Biochemist: The target is an abasic site processing protein from Alphaproteobacteria: MCNDYRLMVDVASIVEDFAEHKIKIRFGEGAPNLEAREDIKITDTGPIVRTIDGTRDEAELVQRRWSWPGPNKRPVYNLRSEGFNSNRCLIIADGFYEFTDPKDPKKKPKDKWLFTKKDEPIFCIAGVWRETPEVGQAFTMLTMEPGPDIAPYHDRQIVILERNAWADWLDPTVSAKSLIKPLPAGTLAVEHVG

The starting minibinder is: SYSFEELYSAYEEANEEIDRRGIHVAQEDSSSDEELARRLFEESGGDADKFFKKLSKQFNGSDELDEVLYEVKERLKRQ

The two are predicted to dock like this:
């Protein structure tokens, strides 16, 4: 389950990518200077994109905390996506990590794998956000059944939205369920990095 | 294999020890304690090793957490 992701791409490149897909990025909280982040972990802040007034051709980029307190006070960093349809955001990343147990049970630590989307400098993870009394505004990632590229590594995966679905995800009138589907085999590259 | 009642009692014991030791955990969904334990019981088929391995993953396992889970699991097995 994804508990660590990467964003090394600067804000100017992000704005250009969204503009190529007919989404104008606005900075209602000021344009951030996004420092390259090899590791964004649970409770860290990360950039998200969300609609302005339910529009699909304008969106705001803001930095928000990853995770919120659940019913048992633990930070919630992933949600199962089955039937969810509220406060959507696009979580911007250029990679995410998964961990597997080594073949030799005597060996430690776990193997670390970096997943990237082939031929695309960034991708978006389907997310939801909430206002909370405890931590303010926070986001979490949606998960789904694993597609062919993730299944050898984990029994769940984050929902990655193809670029032609970004505007639809921001549009609250479009069914979230209709947009949550596995990527074709070969869409993600994997590299052993630890 | 163990019943849901046995594994849920062990789950509650683990949570009490986590709190007592001040171990910080995260959770990968917004389930209540009973909802989470029931799902893990169903997914593990009542197997204690599978149940506690899945619980470690749900809480974004650490060495401190895994020590607590191991101790609770071993106490359960001695009963």
């Amino acid at each position: 389950m994804c508990n660590d992701y990467r964003l090394m791409v600067d804000v100017a490149s992000i704005v250009e990518d969204f503009a190529e897909h007919k989404i104008k990025i606005r900075f209602g909280e000021g344009a951030p200077n996004l420092e390259a982040r090899e590791d964004i972990k649970i409770t860290d802040t990360g950039p998200i994109v969300r609609t302005i007034d339910g529009t699909r051709d304008e969106a705001e980029l803001v930095q928000r905390r990853w995770s919120w307190p659940g019913p048992n006070k633990r930070p919630v960093y992933n949600l199962r996506s089955e039937g969810f349809n509220s406060n959507r955001c696009l979580i911007i990343a250029d990679g995410f990590y998964e961990f597997t147990d080594p073949k030799d049970p005597k060996k430690k630590p776990k193997d670390k794998w970096l997943f990237t989307k082939k031929d695309e400098p960034i991708f978006c993870i389907a997310g939801v956000w909430r206002e909370t009394p405890e931590v303010g505004q926070a986001f979490t990632m949606l998960t789904m059944e694993p597609g062919p590229d993730i299944a050898p590594y984990h029994d769940r995966q984050i929902v990655i939205l193809e670029r032609n679905a970004w505007a639809d995800w921001l549009d609250p009138t479009v069914s979230a369920k209709s947009l949550i589907k596995p990527l074709p085999a070969g869409t993600l590259a994997v590299e052993h990095v630890g | 294999s163990y019943s849901f009642e046995e594994l849920y009692s062990a789950y509650e014991e683990a949570n009490e020890e986590i709190d007592r030791r001040g171990i910080h955990v995260a959770q990968e969904d917004s389930s209540s304690d009973e909802e989470l334990a029931r799902r893990l019981f169903e997914e593990s088929g009542g197997d204690a090793d599978k149940f506690f391995k899945k619980l470690s993953k749900q809480f974004n396992g650490s060495d401190e957490l895994d020590e607590v889970l191991y101790e609770v699991k071993e106490r359960l097995k001695r009963q």

Structural biologist: The structures and binding effects here are all model predictions, so experiments might show something different.

Biochemist: The first variant is S31E+S32T. These binder loop serines graze the target's P71, and S31 also its N72. Is it predicted to bind more strongly than the start, or more weakly?

Structural biologist: Far more strongly, and it becomes the parent. E31 makes a backbone hydrogen bond to N72, T32 rests against P71, and the binder's E28 and D29 gain hydrogen bonds to the target. The loop seems better seated, though neither substitution can be credited alone.

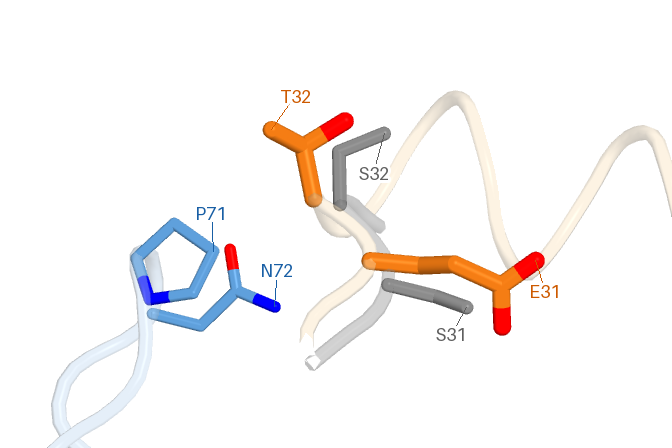
S31E+S32T beside target P71 and N72, with old side chains gray, new ones orange and target residues blue. Each close-up shows one of several predicted models, with close polar atoms joined by dashes; some don't hold up in repeat predictions, and the text doesn't count them.

Biochemist: E31F replaces that glutamate, with its backbone bond to target N72. Any predicted binding penalty?

Structural biologist: None; it's a bonus, and F31 carries forward. It only brushes target P71 and N72, and the binder's Q27 loses contact with target R74, so the contacts don't explain the gain.

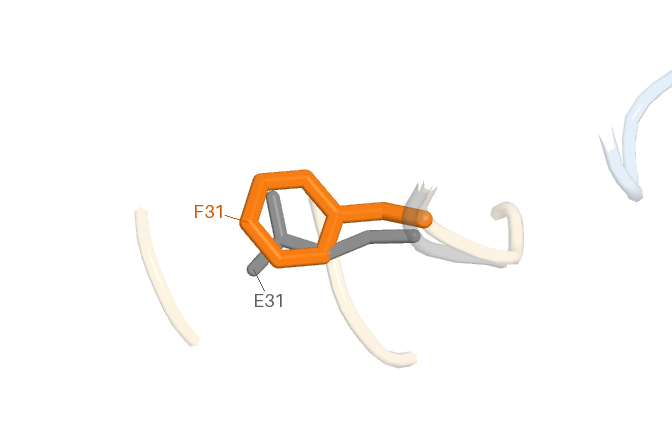
E31F, with no target residue near enough to draw.

Biochemist: In H24L+D29G, loop residue H24 has no lasting target contact. D29 pairs backbones with target N78 and holds target R80 through packing, a salt bridge and a hydrogen bond to its backbone. Is the prediction better, worse or a tie?

Structural biologist: Worse. L24 stays unengaged, and G29 keeps the backbone pairing but lets go of R80. Losing the carboxylate and loosening the loop are plausible causes.

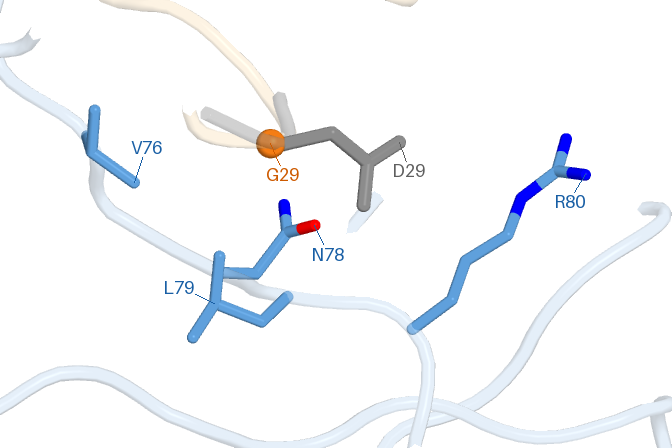
D29G beside target V76, N78, L79 and R80.

Biochemist: S30D changes a loop serine that skims target P71, V76 and L79. Is the modelled binder stronger than the parent, or weaker?

Structural biologist: Neither; it's about equivalent, so the parent stays. D30 lies against V76 and L79 and forms a salt bridge with target R130. The cost of stripping water from the charge may cancel the benefit.

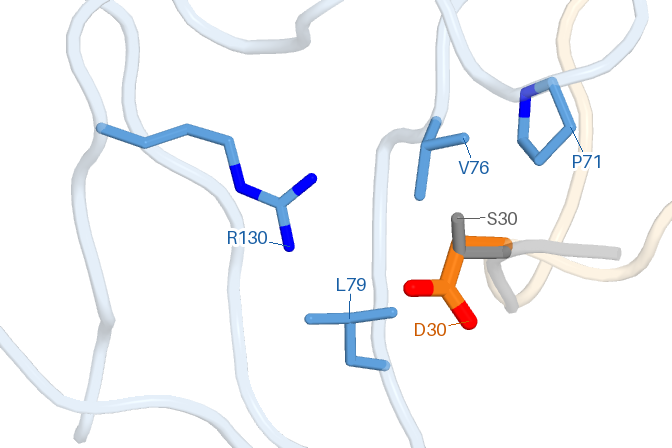
S30D beside target P71, V76, L79 and R130.

Biochemist: A26L+D29Y changes the loop alanine nestled against target I42 and Y77, plus the aspartate holding target R80. Is a binding penalty expected?

Structural biologist: Yes, a large one. The binder can't be placed reliably, so new contacts are unknown. Both side chains grow and a negative charge disappears, suggesting crowding, a lost salt bridge or both.

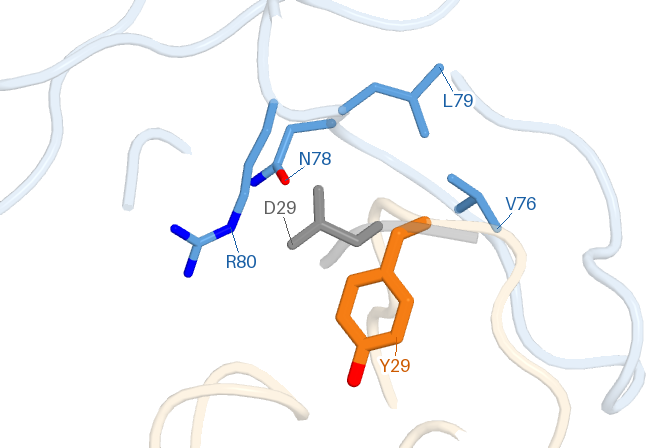
D29Y laid onto the parent's pose, near target N78, L79 and R80.

Biochemist: D29L+D33L replaces that same aspartate and another in helix 2, which hydrogen-bonds to target N72. How would you tag the prediction: better, worse or tie?

Structural biologist: Worse by far, with no dependable binding geometry. Leucine roughly resembles aspartate in shape, but its side chain offers neither charge nor hydrogen bonds, which these polar partners probably need.

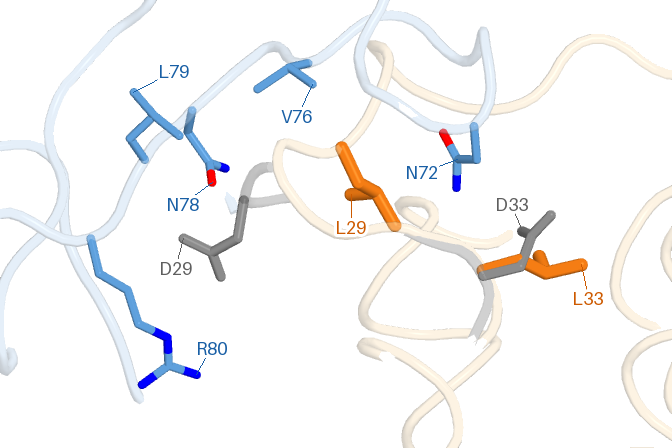
D29L+D33L laid onto the parent's pose, near target N72, N78 and R80.

Biochemist: N60S lies in a later binder loop, where N60 hydrogen-bonds to target N3 and sits against N3 and Y77. Stronger or weaker predicted binding?

Structural biologist: Weaker. S60 still meets Y77 and has a backbone hydrogen bond to N3, but the packing against N3 is gone. Serine is probably too short to fill the space.

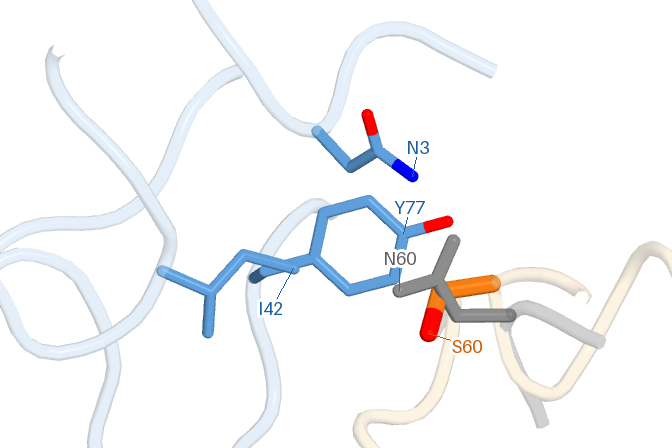
N60S beside target N3, I42 and Y77.

Biochemist: In E28D+F31E, loop residue E28 touches target M1, Y77 and N78 and hydrogen-bonds to Y77, while F31 grazes target P71 and N72. Any computed cost to binding?

Structural biologist: Yes, a heavy one, and the placement is uncertain. F31E undoes an earlier gain, and the shorter D28 may struggle to reach Y77 despite keeping the charge.

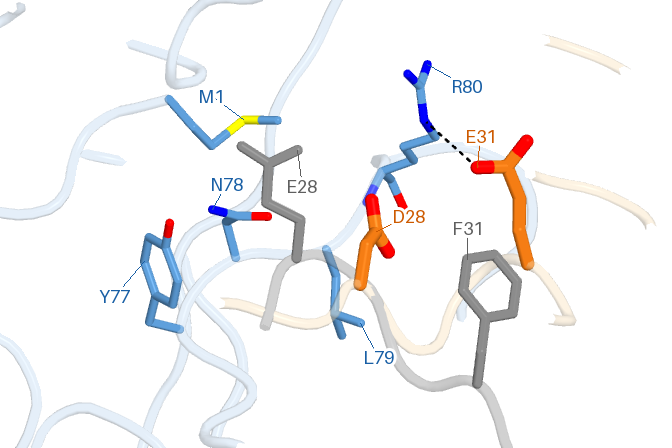
E28D+F31E with target M1, Y77, N78, L79 and R80.

Biochemist: N15Q+D19W alters helix 1, where N15 hydrogen-bonds to target R74 and D19 forms a salt bridge with it. Better, worse or tied in the predictions?

Structural biologist: Much worse. Q15 keeps the hydrogen bond, but W19 finds no stable target contact. The lost salt bridge is the likelier cause, though the substitutions aren't separated.

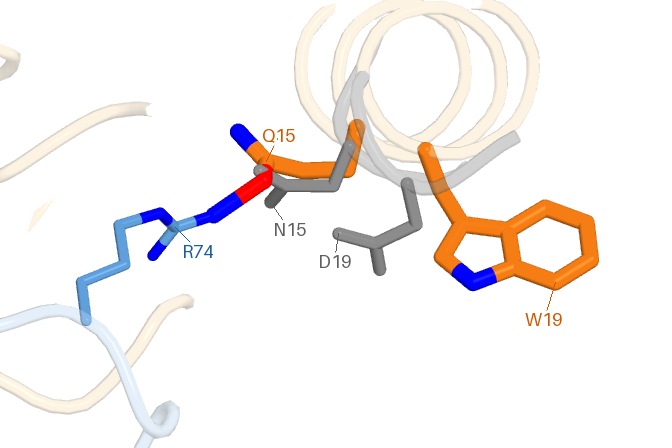
N15Q+D19W with target R74.

Biochemist: D29R+F31S changes the partner of target R80 and the phenylalanine near target P71 and N72. Should we expect a stronger binder or a weaker one?

Structural biologist: A far weaker one, without a trustworthy docked position. Arginine would face another positive charge at R80, so repulsion is plausible; the share due to F31S is unclear.

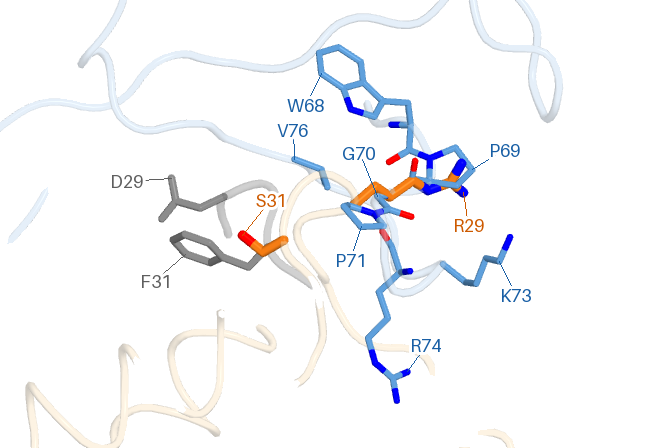
D29R+F31S laid onto the parent's pose, with target W68, P71, R74 and V76.

Biochemist: E28N+R39K replaces the glutamate bonded to target Y77 and a helix 2 arginine close to the like charge of target R80. Any modelled binding penalty?

Structural biologist: Yes, a steep one, and the complex is too uncertain to read. Lysine retains the positive charge, so I suspect the shortening and neutralizing of binder position 28.

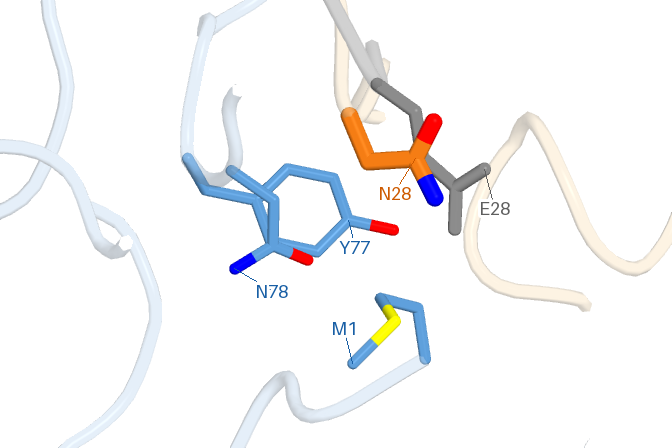
E28N beside target M1, Y77 and N78.

Biochemist: In I18V+D29F, I18 in helix 1 just reaches target R74, and D29 grips target R80. Which tag fits the prediction: better, worse or tie?

Structural biologist: Worse, by a wide margin, with no reliable arrangement. Phenylalanine cannot form the salt bridge, which fits the other D29 variants, although trimming I18 could contribute.

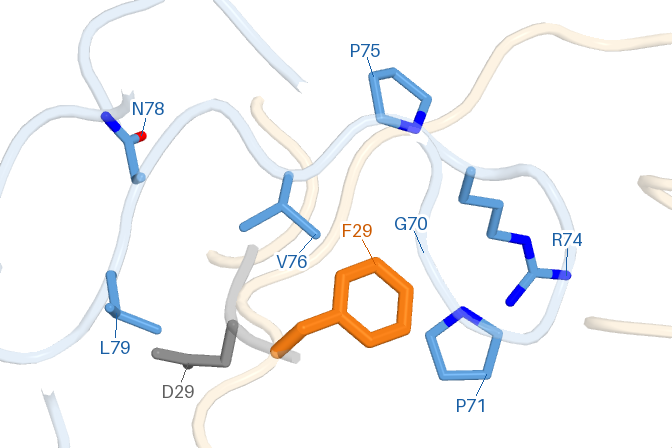
D29F with target P71, R74, V76, N78 and L79.

Biochemist: Take Q27E+F31L. Loop residue Q27 hydrogen-bonds to target N72 and pairs backbones with target P75 and Y77; F31 lightly meets target P71 and N72. Stronger or weaker computed binding?

Structural biologist: Much weaker. Yet E27 keeps those bonds and adds a salt bridge to target R74, while L31 gains a backbone bond to N72. The binder's E28 loses its hold on Y77, which may matter, but the contacts don't readily explain so large a drop.

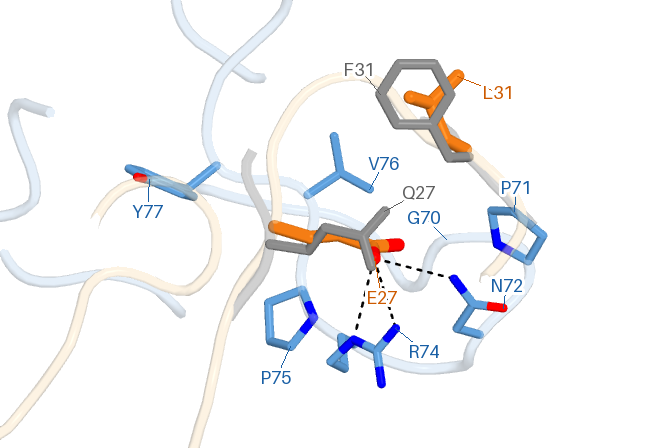
Q27E+F31L beside target P71, N72, R74, P75 and Y77.

Biochemist: Q27K+N60V changes that glutamine and the asparagine against target N3 and Y77. Does predicted binding pay a price?

Structural biologist: Yes, a big one, and no clear binding mode emerges. Lysine could repel target R74, while valine lacks the amide that seems to suit N3. Either might be responsible.

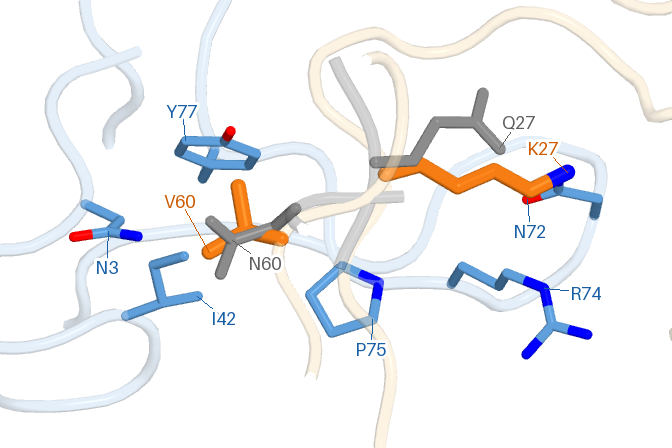
Q27K+N60V laid onto the parent's pose, near target N3, N72, R74 and Y77.

Biochemist: E28R+D33T replaces the acids contacting target M1, Y77 and N78, and target N72, respectively. Is the computed result better, worse or a tie?

Structural biologist: Worse. T33 keeps the N72 hydrogen bond and R28 keeps the packing, but R28 loses the Y77 hydrogen bond and approaches target R80 and R156. That positive neighborhood probably disfavors arginine.

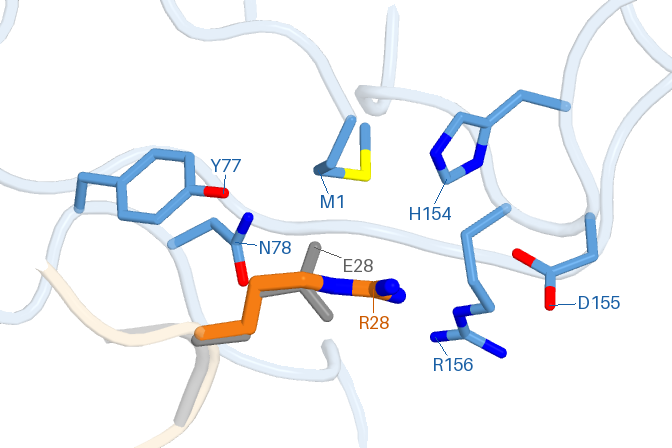
E28R beside target M1, Y77, N78 and R156.

Biochemist: N15L+S30D changes the helix 1 asparagine bonded to target R74 and the serine skimming target P71, V76 and L79. Is it predicted to be a stronger binder or a weaker one?

Structural biologist: A stronger one, and it becomes the parent. D30 contacts L79 and pairs with the charge of target R130. L15 hardly meets R74, but the binder's Q27 switches its hydrogen bond from target N72 to R74. Since S30D alone ties, N15L appears to matter, by itself or together with D30, perhaps by freeing R74 for Q27.

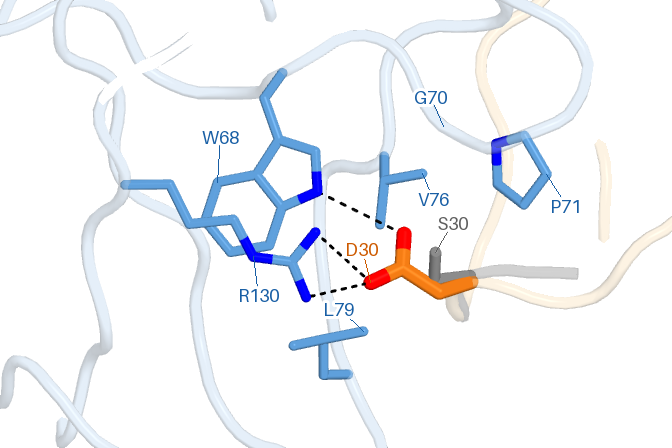
S30D beside target W68, V76, L79 and R130.

Biochemist: In K54L+N60G, K54 in helix 3 has no persistent target contact, while N60 engages target N3 and Y77. Any expected binding penalty?

Structural biologist: Yes, a large one. L54 remains unengaged, and G60 has only a backbone bond to N3. As with serine there, lost packing is a likely cause, though K54L might also affect the helix.

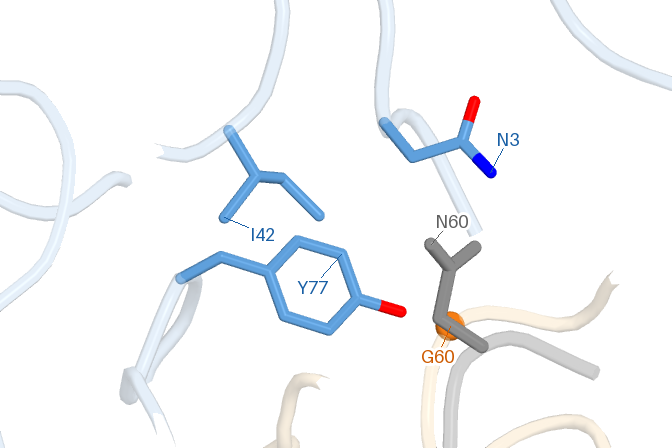
N60G beside target N3, I42 and Y77.

Biochemist: D29R+K53R changes the aspartate on target R80 and a helix 3 lysine grazing target D101. Tag the prediction: better, worse or tie?

Structural biologist: Far worse. R53 has no lasting contact, while R29 loses the backbone pairing with target N78 and puts a positive charge beside R80. Attraction turning into repulsion probably dominates.

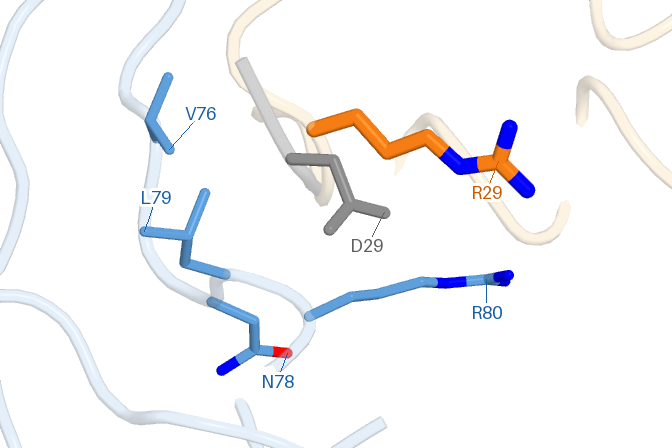
D29R beside target V76, N78, L79 and R80.

Biochemist: Which design comes out best overall?

Structural biologist: The one carrying N15L+S30D+S31F+S32T relative to the start. It is predicted to bind far better, with a confidently modelled interface: SYSFEELYSAYEEALEEIDRRGIHVAQEDDFTDEELARRLFEESGGDADKFFKKLSKQFNGSDELDEVLYEVKERLKRQ

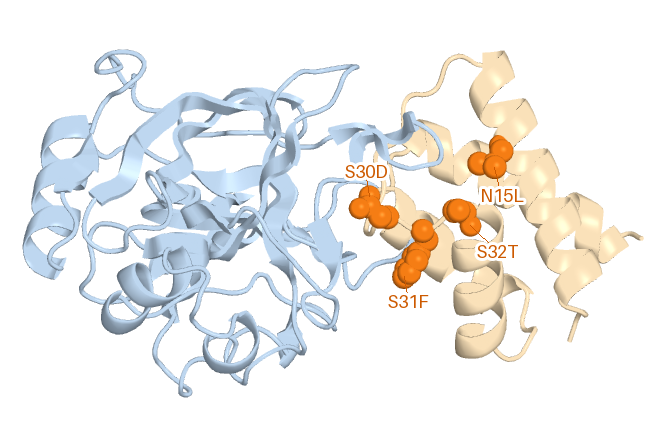
The final complex, with the target pale blue, the binder pale orange and side chains that differ from the start as orange spheres.

Biochemist: What does this target want from a binder?

Structural biologist: The predictions favor a loop that pairs backbones with target P75, Y77 and N78 through binder positions 27 and 29. Aspartate at 29, facing target R80, has the broadest support: every variant replacing it fares worse, though always with a second substitution. Around it, they favor a small alanine at 26 against target I42 and Y77, neutral glutamine at 27, and glutamate at 28, long enough to hydrogen-bond to Y77.

Single substitutions support asparagine at binder position 60, against target N3 and Y77, and phenylalanine over glutamate at 31. The binder's T32 against target P71, and its L15 with D30, which reaches target R130, are favored in combination. Target R74 is met by the binder's nonpolar V25 and F59 and acidic D33, and binder D19 seems worth keeping.

The predictions argue against positive charges at binder positions 27 to 29, bulky replacements at 26 and 29, and shorter side chains at 28 and 60. They favor acids placed precisely beside the target's arginines, since an extra salt bridge alone doesn't ensure a gain.